Q: The target is L-rhamnose mutarotase from an unclassified Microbacterium: MSTVVEGYRTRLRHGAAERYARTHARIPEHLHAALTRCGLVRWRIWVDGETVFHVIETRDGRERMVERMSALPQVDPAWDAAIAALVDDDPDGSAPLPLVWDSILG

The starting nanobody, numbered sequentially, is: QVQLVESGGGLVQAGGSLRLSCAASGFTSVPLLMAWYRQAPGKEREWVAAIYLFNNFQKYADSVKGRFTISRDNAKNTVYLQMNSLKPEDTAVYYCYVRTSDRYWGQGTQVTVSA

Structure prediction before any mutation:
């Protein structure tokens, strides 16, 4: 069963990196469960200064996972607000990262 | 093909209200976010409000918090901007914006707020 792995980056507000890392030390169980039901397999996050790098693995693509999540009532409004307070104000600060090389596929 | 059609702009006195609509069609991929930007004469286009499809979270620029409300109608793939307590500084061309893997912009609708 093949999965889909995608990279993207987001930006944090100035000085938010430590708080962002601490906040992700414990993800609410119900949020994690909802993500898994919607197709999440593995989500890895790295922080470098105010830049956050994401590698996300899903059953059938991030877009399909987003579609399923969007059909649910907001899963954790308090979590969403806490993260939004740490992320840069520009709502379009998320950028997909093109895959430039894969050691298996070339 | 993707089309974004804005409506609802116009001339209004300060303190008044307007409701902008953006009908989106032709998407082959699920949007990540839908937003409104604005551009005043001689200024760069700036973000006003956004709604993220992932969690339906709404976000606003500080200059409009408490006065503007973004919403969307999932069934009609339409995003709205309710603008209350309008000020002359809100005068701008307002653009509907949709982000998928690509960026899509509407044609813009003029909002003019007179003193």
């Amino acid at each position: 069963m093949s999965t889909v792995v995608e990279g993207y980056r987001t930006r944090l507000r100035h000085g938010a990196a430590e708080r962002y890392a601490r906040t992700h030390a414990r993800i609410p169980e119900h949020l994690h469960a909802a993500l898994t039901r919607c197709g999440l397999v593995r989500w890895r996050i790295w922080v470098d200064g105010e830049t956050v790098f994401h590698v996300i693995e899903t059953r059938d693509g991030r877009e399909r996972m987003v579609e399923r999540m969007s059909a649910l009532p907001q899963v954790d409004p308090a979590w969403d607000a806490a993260i939004a307070a740490l992320v840069d104000d520009d709502p379009d600060g998320s950028a997909p990262l093109p895959l430039v090389w894969d050691s298996i596929l070339g | 093909q993707v089309q974004l059609v804005e409506s609802g702009g116009g001339l209004v006195q300060a303190g008044g209200s307007l409701r902008l609509s953006c009908a989106a069609s032709g998407f082959t991929s699920v949007p990540l976010l839908m937003a409104w930007y604005r551009q005043a004469p001689g200024k760069e286009r700036e973000w006003v409000a956004a709604i993220y499809l992932f969690n339906n979270f709404q976000k606003y620029a500080d200059s409009v918090k408490g006065r503007f409300t973004i919403s969307r109608d999932n069934a009609k793939n339409t995003v709205y901007l309710q603008m209350n307590s309008l000020k002359p500084e809100d005068t701008a061309v307002y653009y509907c914006y949709v982000r998928t893997s690509d960026r899509y912009w509407g044609q813009g609708t003029q909002v003019t707020v007179s003193a």

A: Every structure and binding effect here, however plausible, is computed rather than measured.

Q: Round 1 gives the binder S29→D, N56→D, Y97→H and R99→F. What happens?

A: Binder S29 grazes target E63, N56 hydrogen-bonds to the target's S70 backbone, and Y97 and R99 hold target D92 by a hydrogen bond and a salt bridge. The result is a large predicted loss, with no reliable pose. Removing two partners of that carboxylate may contribute.

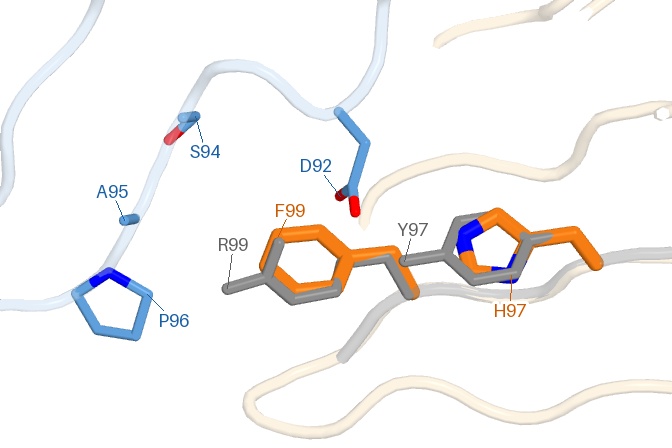
Binder R99→F and Y97→H near target D92 and S94, with old side chains gray, new ones orange and target residues blue. The close-ups each come from a single predicted structure, whose polar contacts are dashed; the description keeps to bonds found in a majority of the models.

Q: What about P31→R, L32→F, L33→F and N55→D?

A: Binder P31 and L32 lie by target V66, L33 rests on target P91, and N55 hydrogen-bonds to target D80. This variant comes out far behind in the prediction and cannot be placed confidently. The aspartate may repel D80, or the larger residues may crowd CDR1.

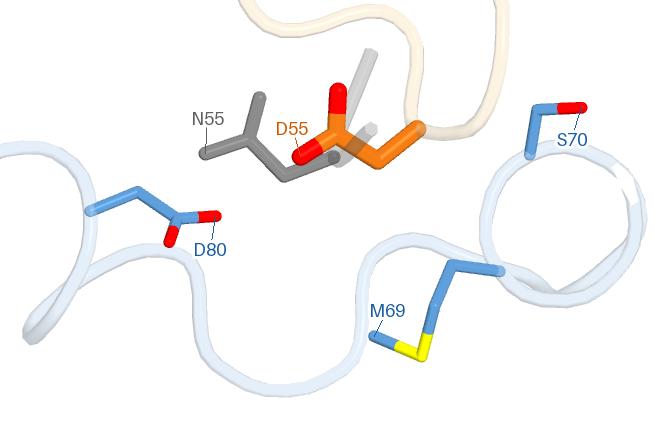
Binder N55→D near target M69, S70 and D80.

Q: And V30→T with R99→Y?

A: Binder V30 leans on target E67, while R99 bonds to target D92 and the S94 backbone. The pair is predicted to be strongly deleterious, leaving the pose uncertain. Tyrosine's inability to form a salt bridge is one plausible cause.

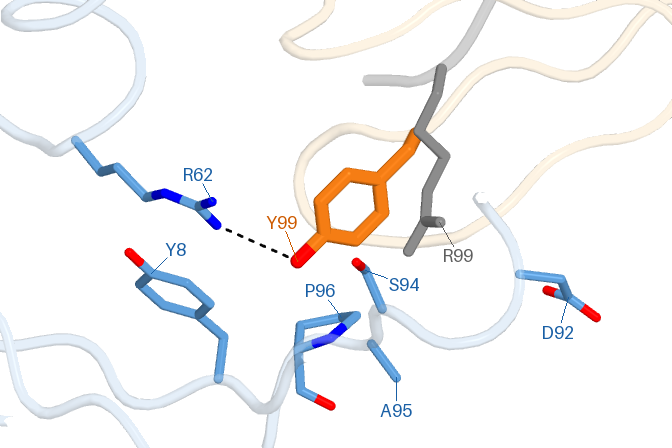
Binder R99→Y near target D92 and S94.

Q: How do P31→H, L53→K, Y97→H and R103→F fare?

A: Binder P31 and L53 skim target V66, while Y97 hydrogen-bonds to target D92 and R103 forms a salt bridge with it. A large predicted loss follows, without a dependable pose. Disrupting the D92 cluster is again a suspect.

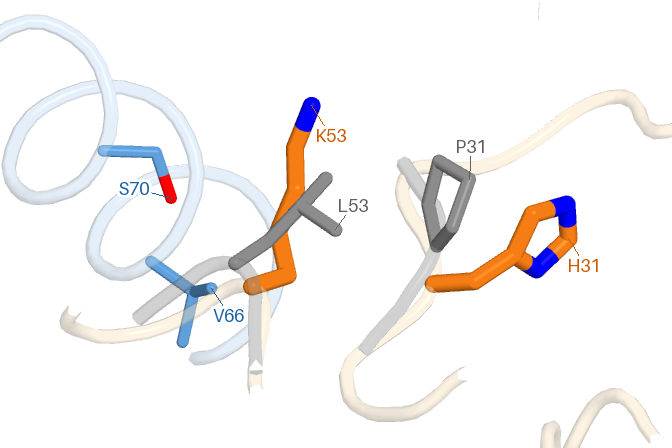
Binder L53→K and P31→H near target V66 and S70.

Q: Round 5 pairs S29→D with N56→T. What follows?

A: Binder S29 sits at the edge of target E63, and N56 bonds to the target's S70 backbone. The prediction puts this far behind, with no settled placement. Aspartate beside glutamate could be repulsive, though neither mutation is tested alone.

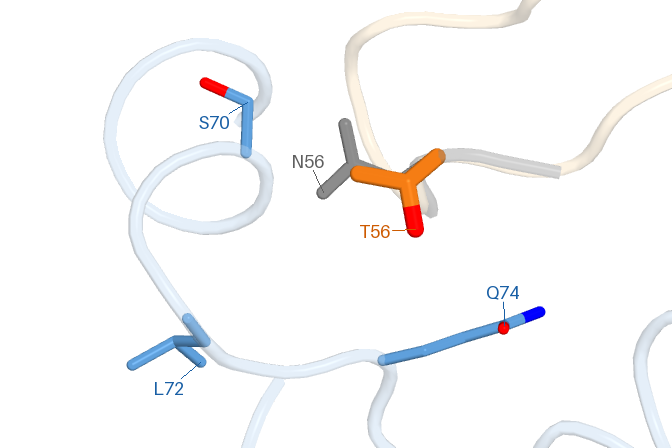
Binder N56→T near target S70, L72 and Q74.

Q: What about F54→L with N56→S?

A: Binder F54 nestles against target L35, W43, V66 and M69, and N56 has its bond to target S70. This is a predicted gain and becomes the running best. Leucine keeps V66 and M69, while serine only brushes target L72. Binder L33 now meets target D92, and binder L53 settles against target S70. A smaller hydrophobic residue may let CDR2 seat better, but the two mutations' effects cannot be separated.

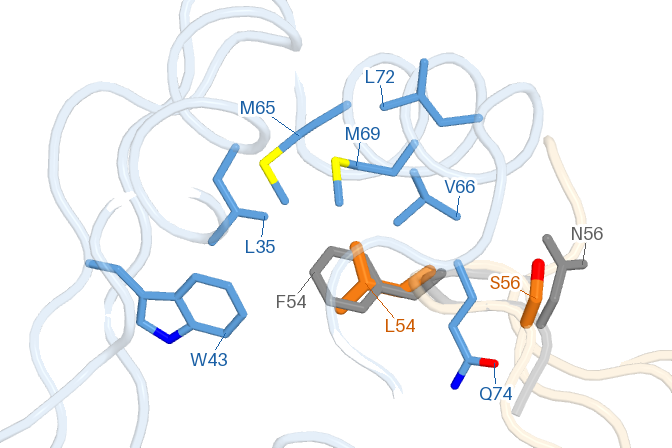
Binder F54→L and N56→S near target L35, W43, V66, M69 and L72.

Q: From there, what does L33→F do?

A: Binder L33 lies against target D92. Replacing it is predicted to be strongly deleterious, and no trustworthy pose emerges. The site probably has little room for an aromatic ring.

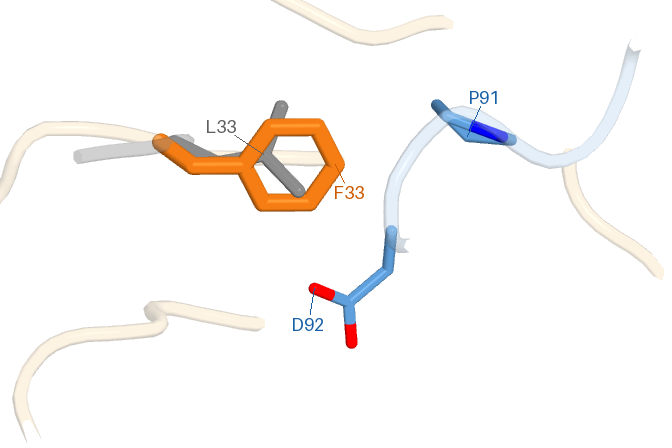
Binder L33→F near target P91 and D92.

Q: And S56→L with K59→H?

A: Binder S56 hardly reaches target L72, while K59 hydrogen-bonds to the target backbone at D88 and D89, close to the target's positive R13. The variant falls far behind in the prediction, its pose unresolved. Histidine, shorter and mostly uncharged, may fail to replace lysine's bonds.

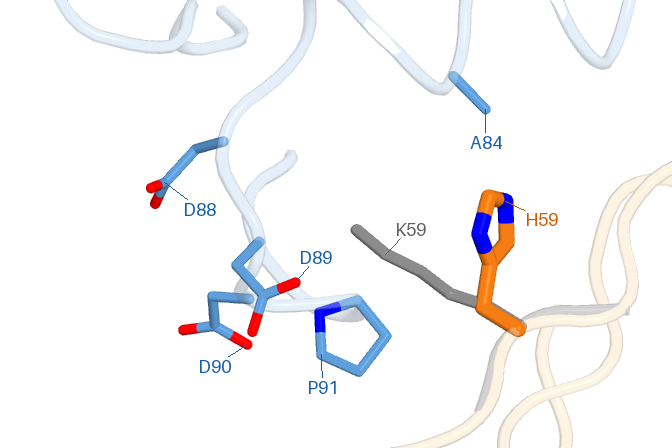
Binder K59→H near target D88 and D89.

Q: Round 9 is N55→R. How does it go?

A: Binder N55 hydrogen-bonds to target D80. The mutation brings a predicted loss. Arginine lies against target W43 and W79 instead, and the pose shifts, with CDR1 trading contacts at target V66, E67 and D92 for R62 and Y8. Although its charge complements D80, arginine seems too long to fill asparagine's place.

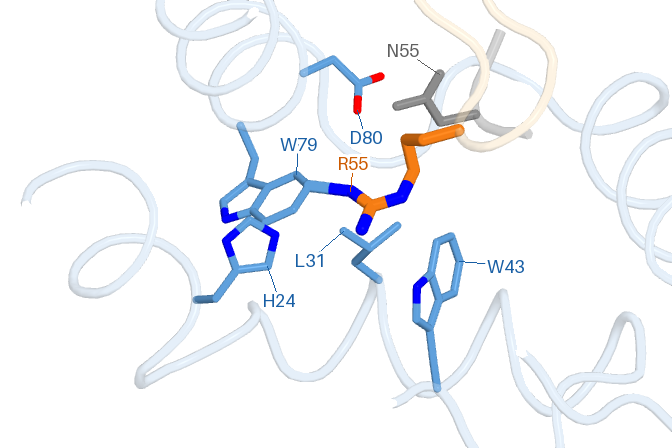
Binder N55→R near target W43, W79 and D80.

Q: What of V30→S, Y52→R, L53→E and N55→L?

A: In that order, the old residues contact target E63 and E67, P91, S70, and D80. The predicted loss is large, with no convincing pose. Leucine's side chain cannot hydrogen-bond to D80, and arginine has no ring to lay against proline, so either could contribute.

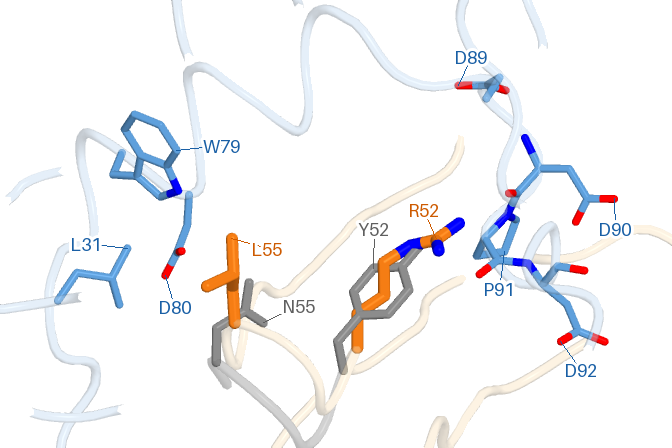
Binder Y52→R and N55→L near target D80 and P91.

Q: And Y52→W, L53→E, N55→D and R99→P?

A: The old residues engage target P91, S70, D80 and D92, respectively. This set comes out far behind in the prediction and lacks a reliable placement. Adding two acids while removing an arginine probably suits this acidic surface poorly, and proline may distort CDR3.

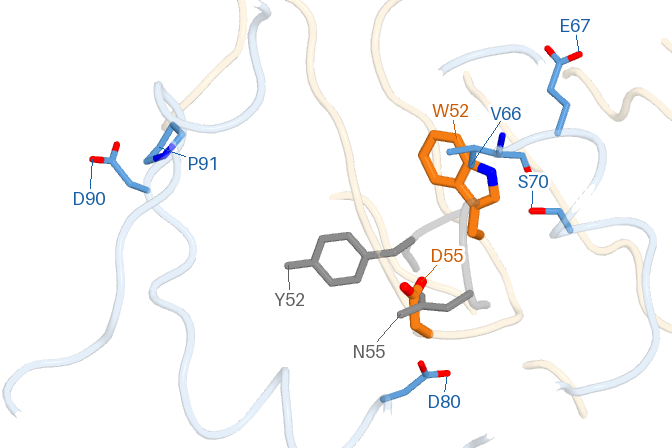
Binder Y52→W and N55→D near target D80, D90 and P91.

Q: What does K59→R do alone?

A: Binder K59 bonds to the target's D88 and D89 backbone. The swap is predicted to be strongly deleterious, with no clear pose. Since the charge is retained, lysine's reach and compact tip may be what matters, which also fits the histidine variant.

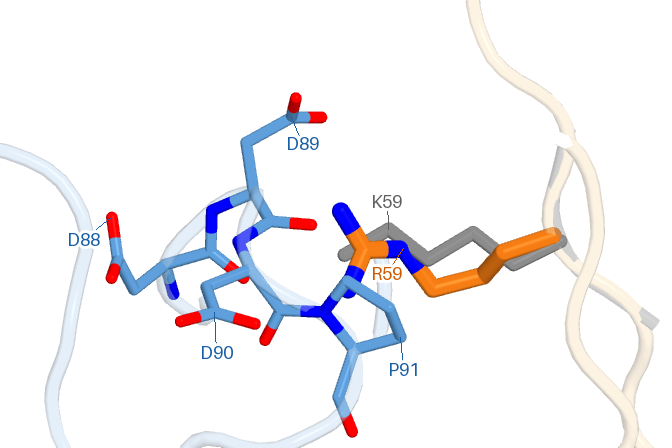
Binder K59→R near target D88, D89 and D90.

Q: Round 13 combines P31→I, L53→M, S56→N and F57→Y. What happens?

A: Binder P31 and S56 graze target V66 and L72, L53 rests on target S70, and F57 covers target D80, A81 and A84. The combination comes out ahead in the prediction and becomes the running best. The restored N56 hydrogen-bonds to the target backbone at S70 and L72, and M53 adds a bond between its own backbone and that of S70. Binder I31 and Y57 keep their predecessors' contacts. The new CDR2 bonds may outweigh those lost to target E63 and S94, though no single mutation can be credited.

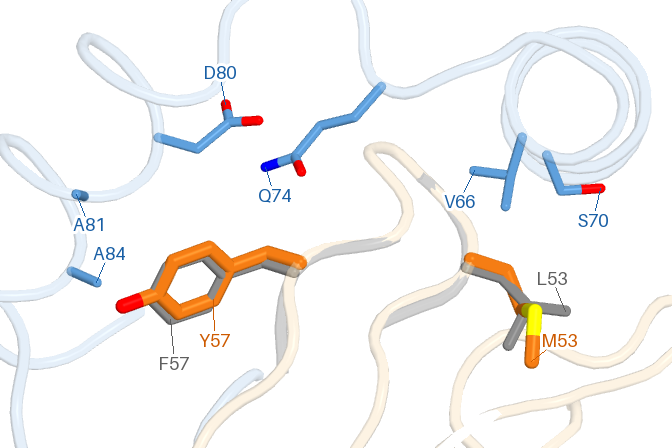
Binder F57→Y and L53→M near target S70, D80, A81 and A84.

Q: On that design, what about L33→R?

A: Binder L33 still presses against target D92. The outcome is a large predicted loss. Arginine forms no salt bridge there and only skims target P91, while binder Y52 loses its bond to P91 and M53 leaves target S70. As with phenylalanine, excess size is a likely problem.

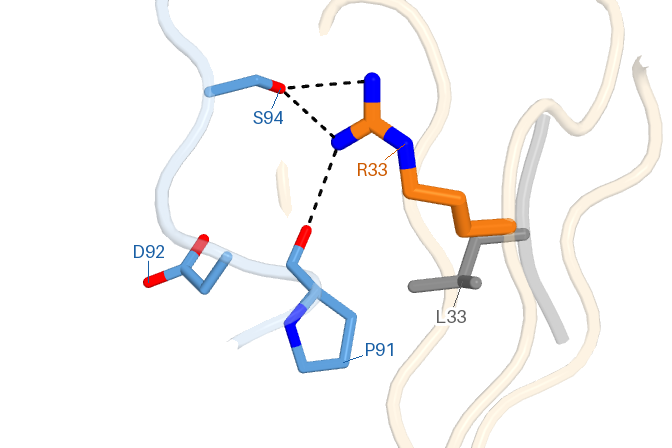
Binder L33→R near target P91, D92 and S94.

Q: And M34→L?

A: Binder M34 has no consistent contact with the target. The mutation is predicted to be beneficial and joins the running best. Leucine makes no lasting contact either, and binder M53 loses its backbone bond to target S70, so the contacts do not explain the gain.

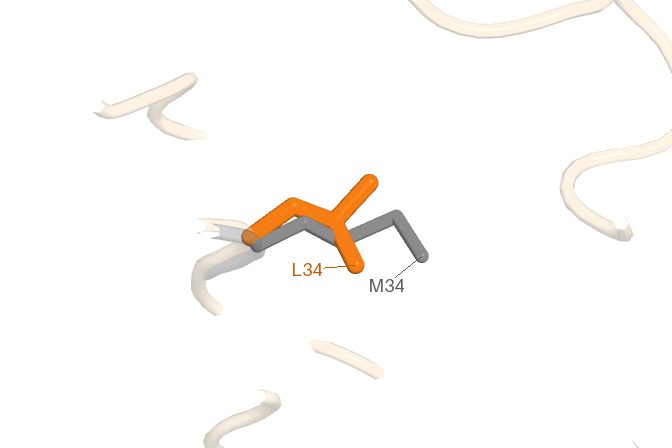
Binder M34→L, with no target residue close enough to draw.

Q: How do I31→P, M53→L, Y57→L and T100→S fare?

A: Binder I31 brushes target V66, M53 meets target S70, Y57 spans target D80, A81 and A84, and T100 has no regular partner. The prediction places this far behind. Positions 31 and 53 keep their contacts and S100 grazes target E63, but L57 scarcely reaches D80 and A84. Binder W47 also loses its hydrogen bond to target D89. Since P31 and L53 appear in earlier running bests, losing the aromatic ring is the likeliest cause.

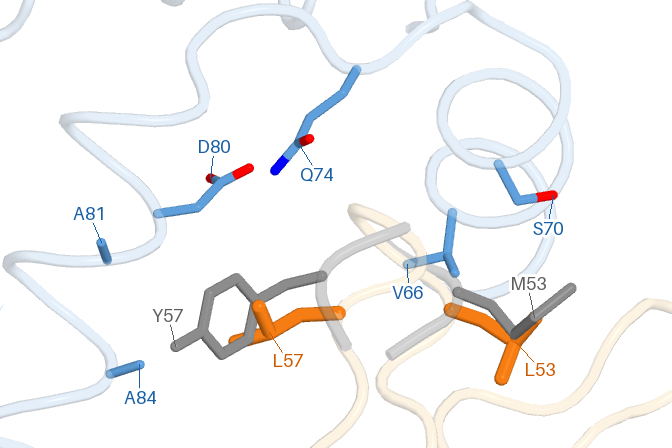
Binder Y57→L and M53→L near target S70, D80, A81 and A84.

Q: What about V30→I, L54→I, N56→Y and Y57→M?

A: In order, the old residues contact target E63 and E67, V66 and M69, the S70 and L72 backbone, and the helix around A81. These mutations produce a large predicted loss. The pose shifts, putting binder I54 and M57 against target P96, leaving I30 and Y56 without steady partners and breaking N55's bond to target D80. Changing several CDR2 anchors together probably dislodges the loop.

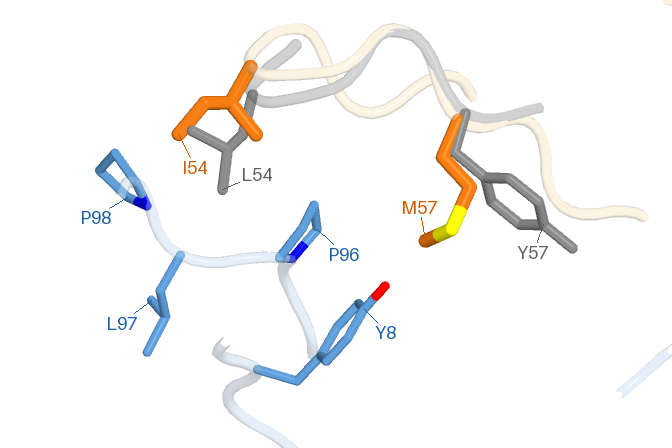
Binder L54→I and Y57→M near target P96, L97 and P98.

Q: Which design is best overall?

A: The round 15 design, which comes out far ahead of the start in the prediction and has a confidently modelled interface. It carries P31→I, M34→L, L53→M, F54→L and F57→Y, with position 56 back to asparagine: QVQLVESGGGLVQAGGSLRLSCAASGFTSVILLLAWYRQAPGKEREWVAAIYMLNNYQKYADSVKGRFTISRDNAKNTVYLQMNSLKPEDTAVYYCYVRTSDRYWGQGTQVTVSA

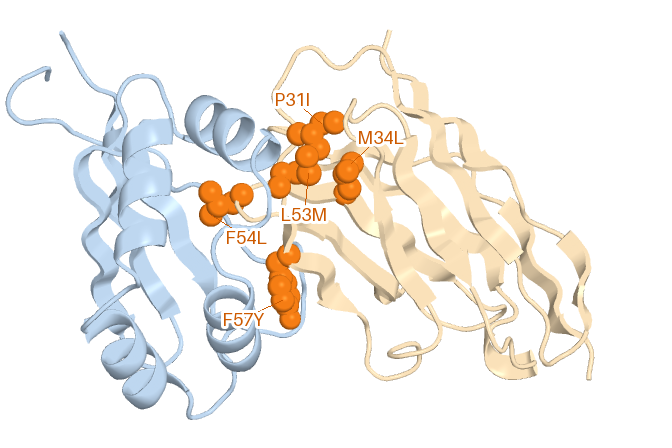
The final complex, with the target pale blue, the binder pale orange and side chains that differ from the start as orange spheres.

Q: What does this target want from a binder?

A: The predictions favor hydrogen-bond donors and positive charges placed precisely along the target's acidic loop: binder Y97, R99 and R103 around target D92, and lysine at 59 for the target's D88 and D89 backbone. Binder W47, A50 and Y52 enclose target P91.

In CDR2, they favor methionine at 53 against target S70, leucine at 54 against target V66 and M69, asparagines at 55 and 56 for target D80 and the S70 and L72 backbone, and an aromatic ring at 57 over target A81 and A84. Several of these preferences rest on combined mutations. In CDR1, modest aliphatic residues at 30, 32 and 33 supply the packing.

They disfavor bulkier residues at 33, arginine at 55 or 59, and combinations that add acids near this acidic surface or strip target D92 of its partners.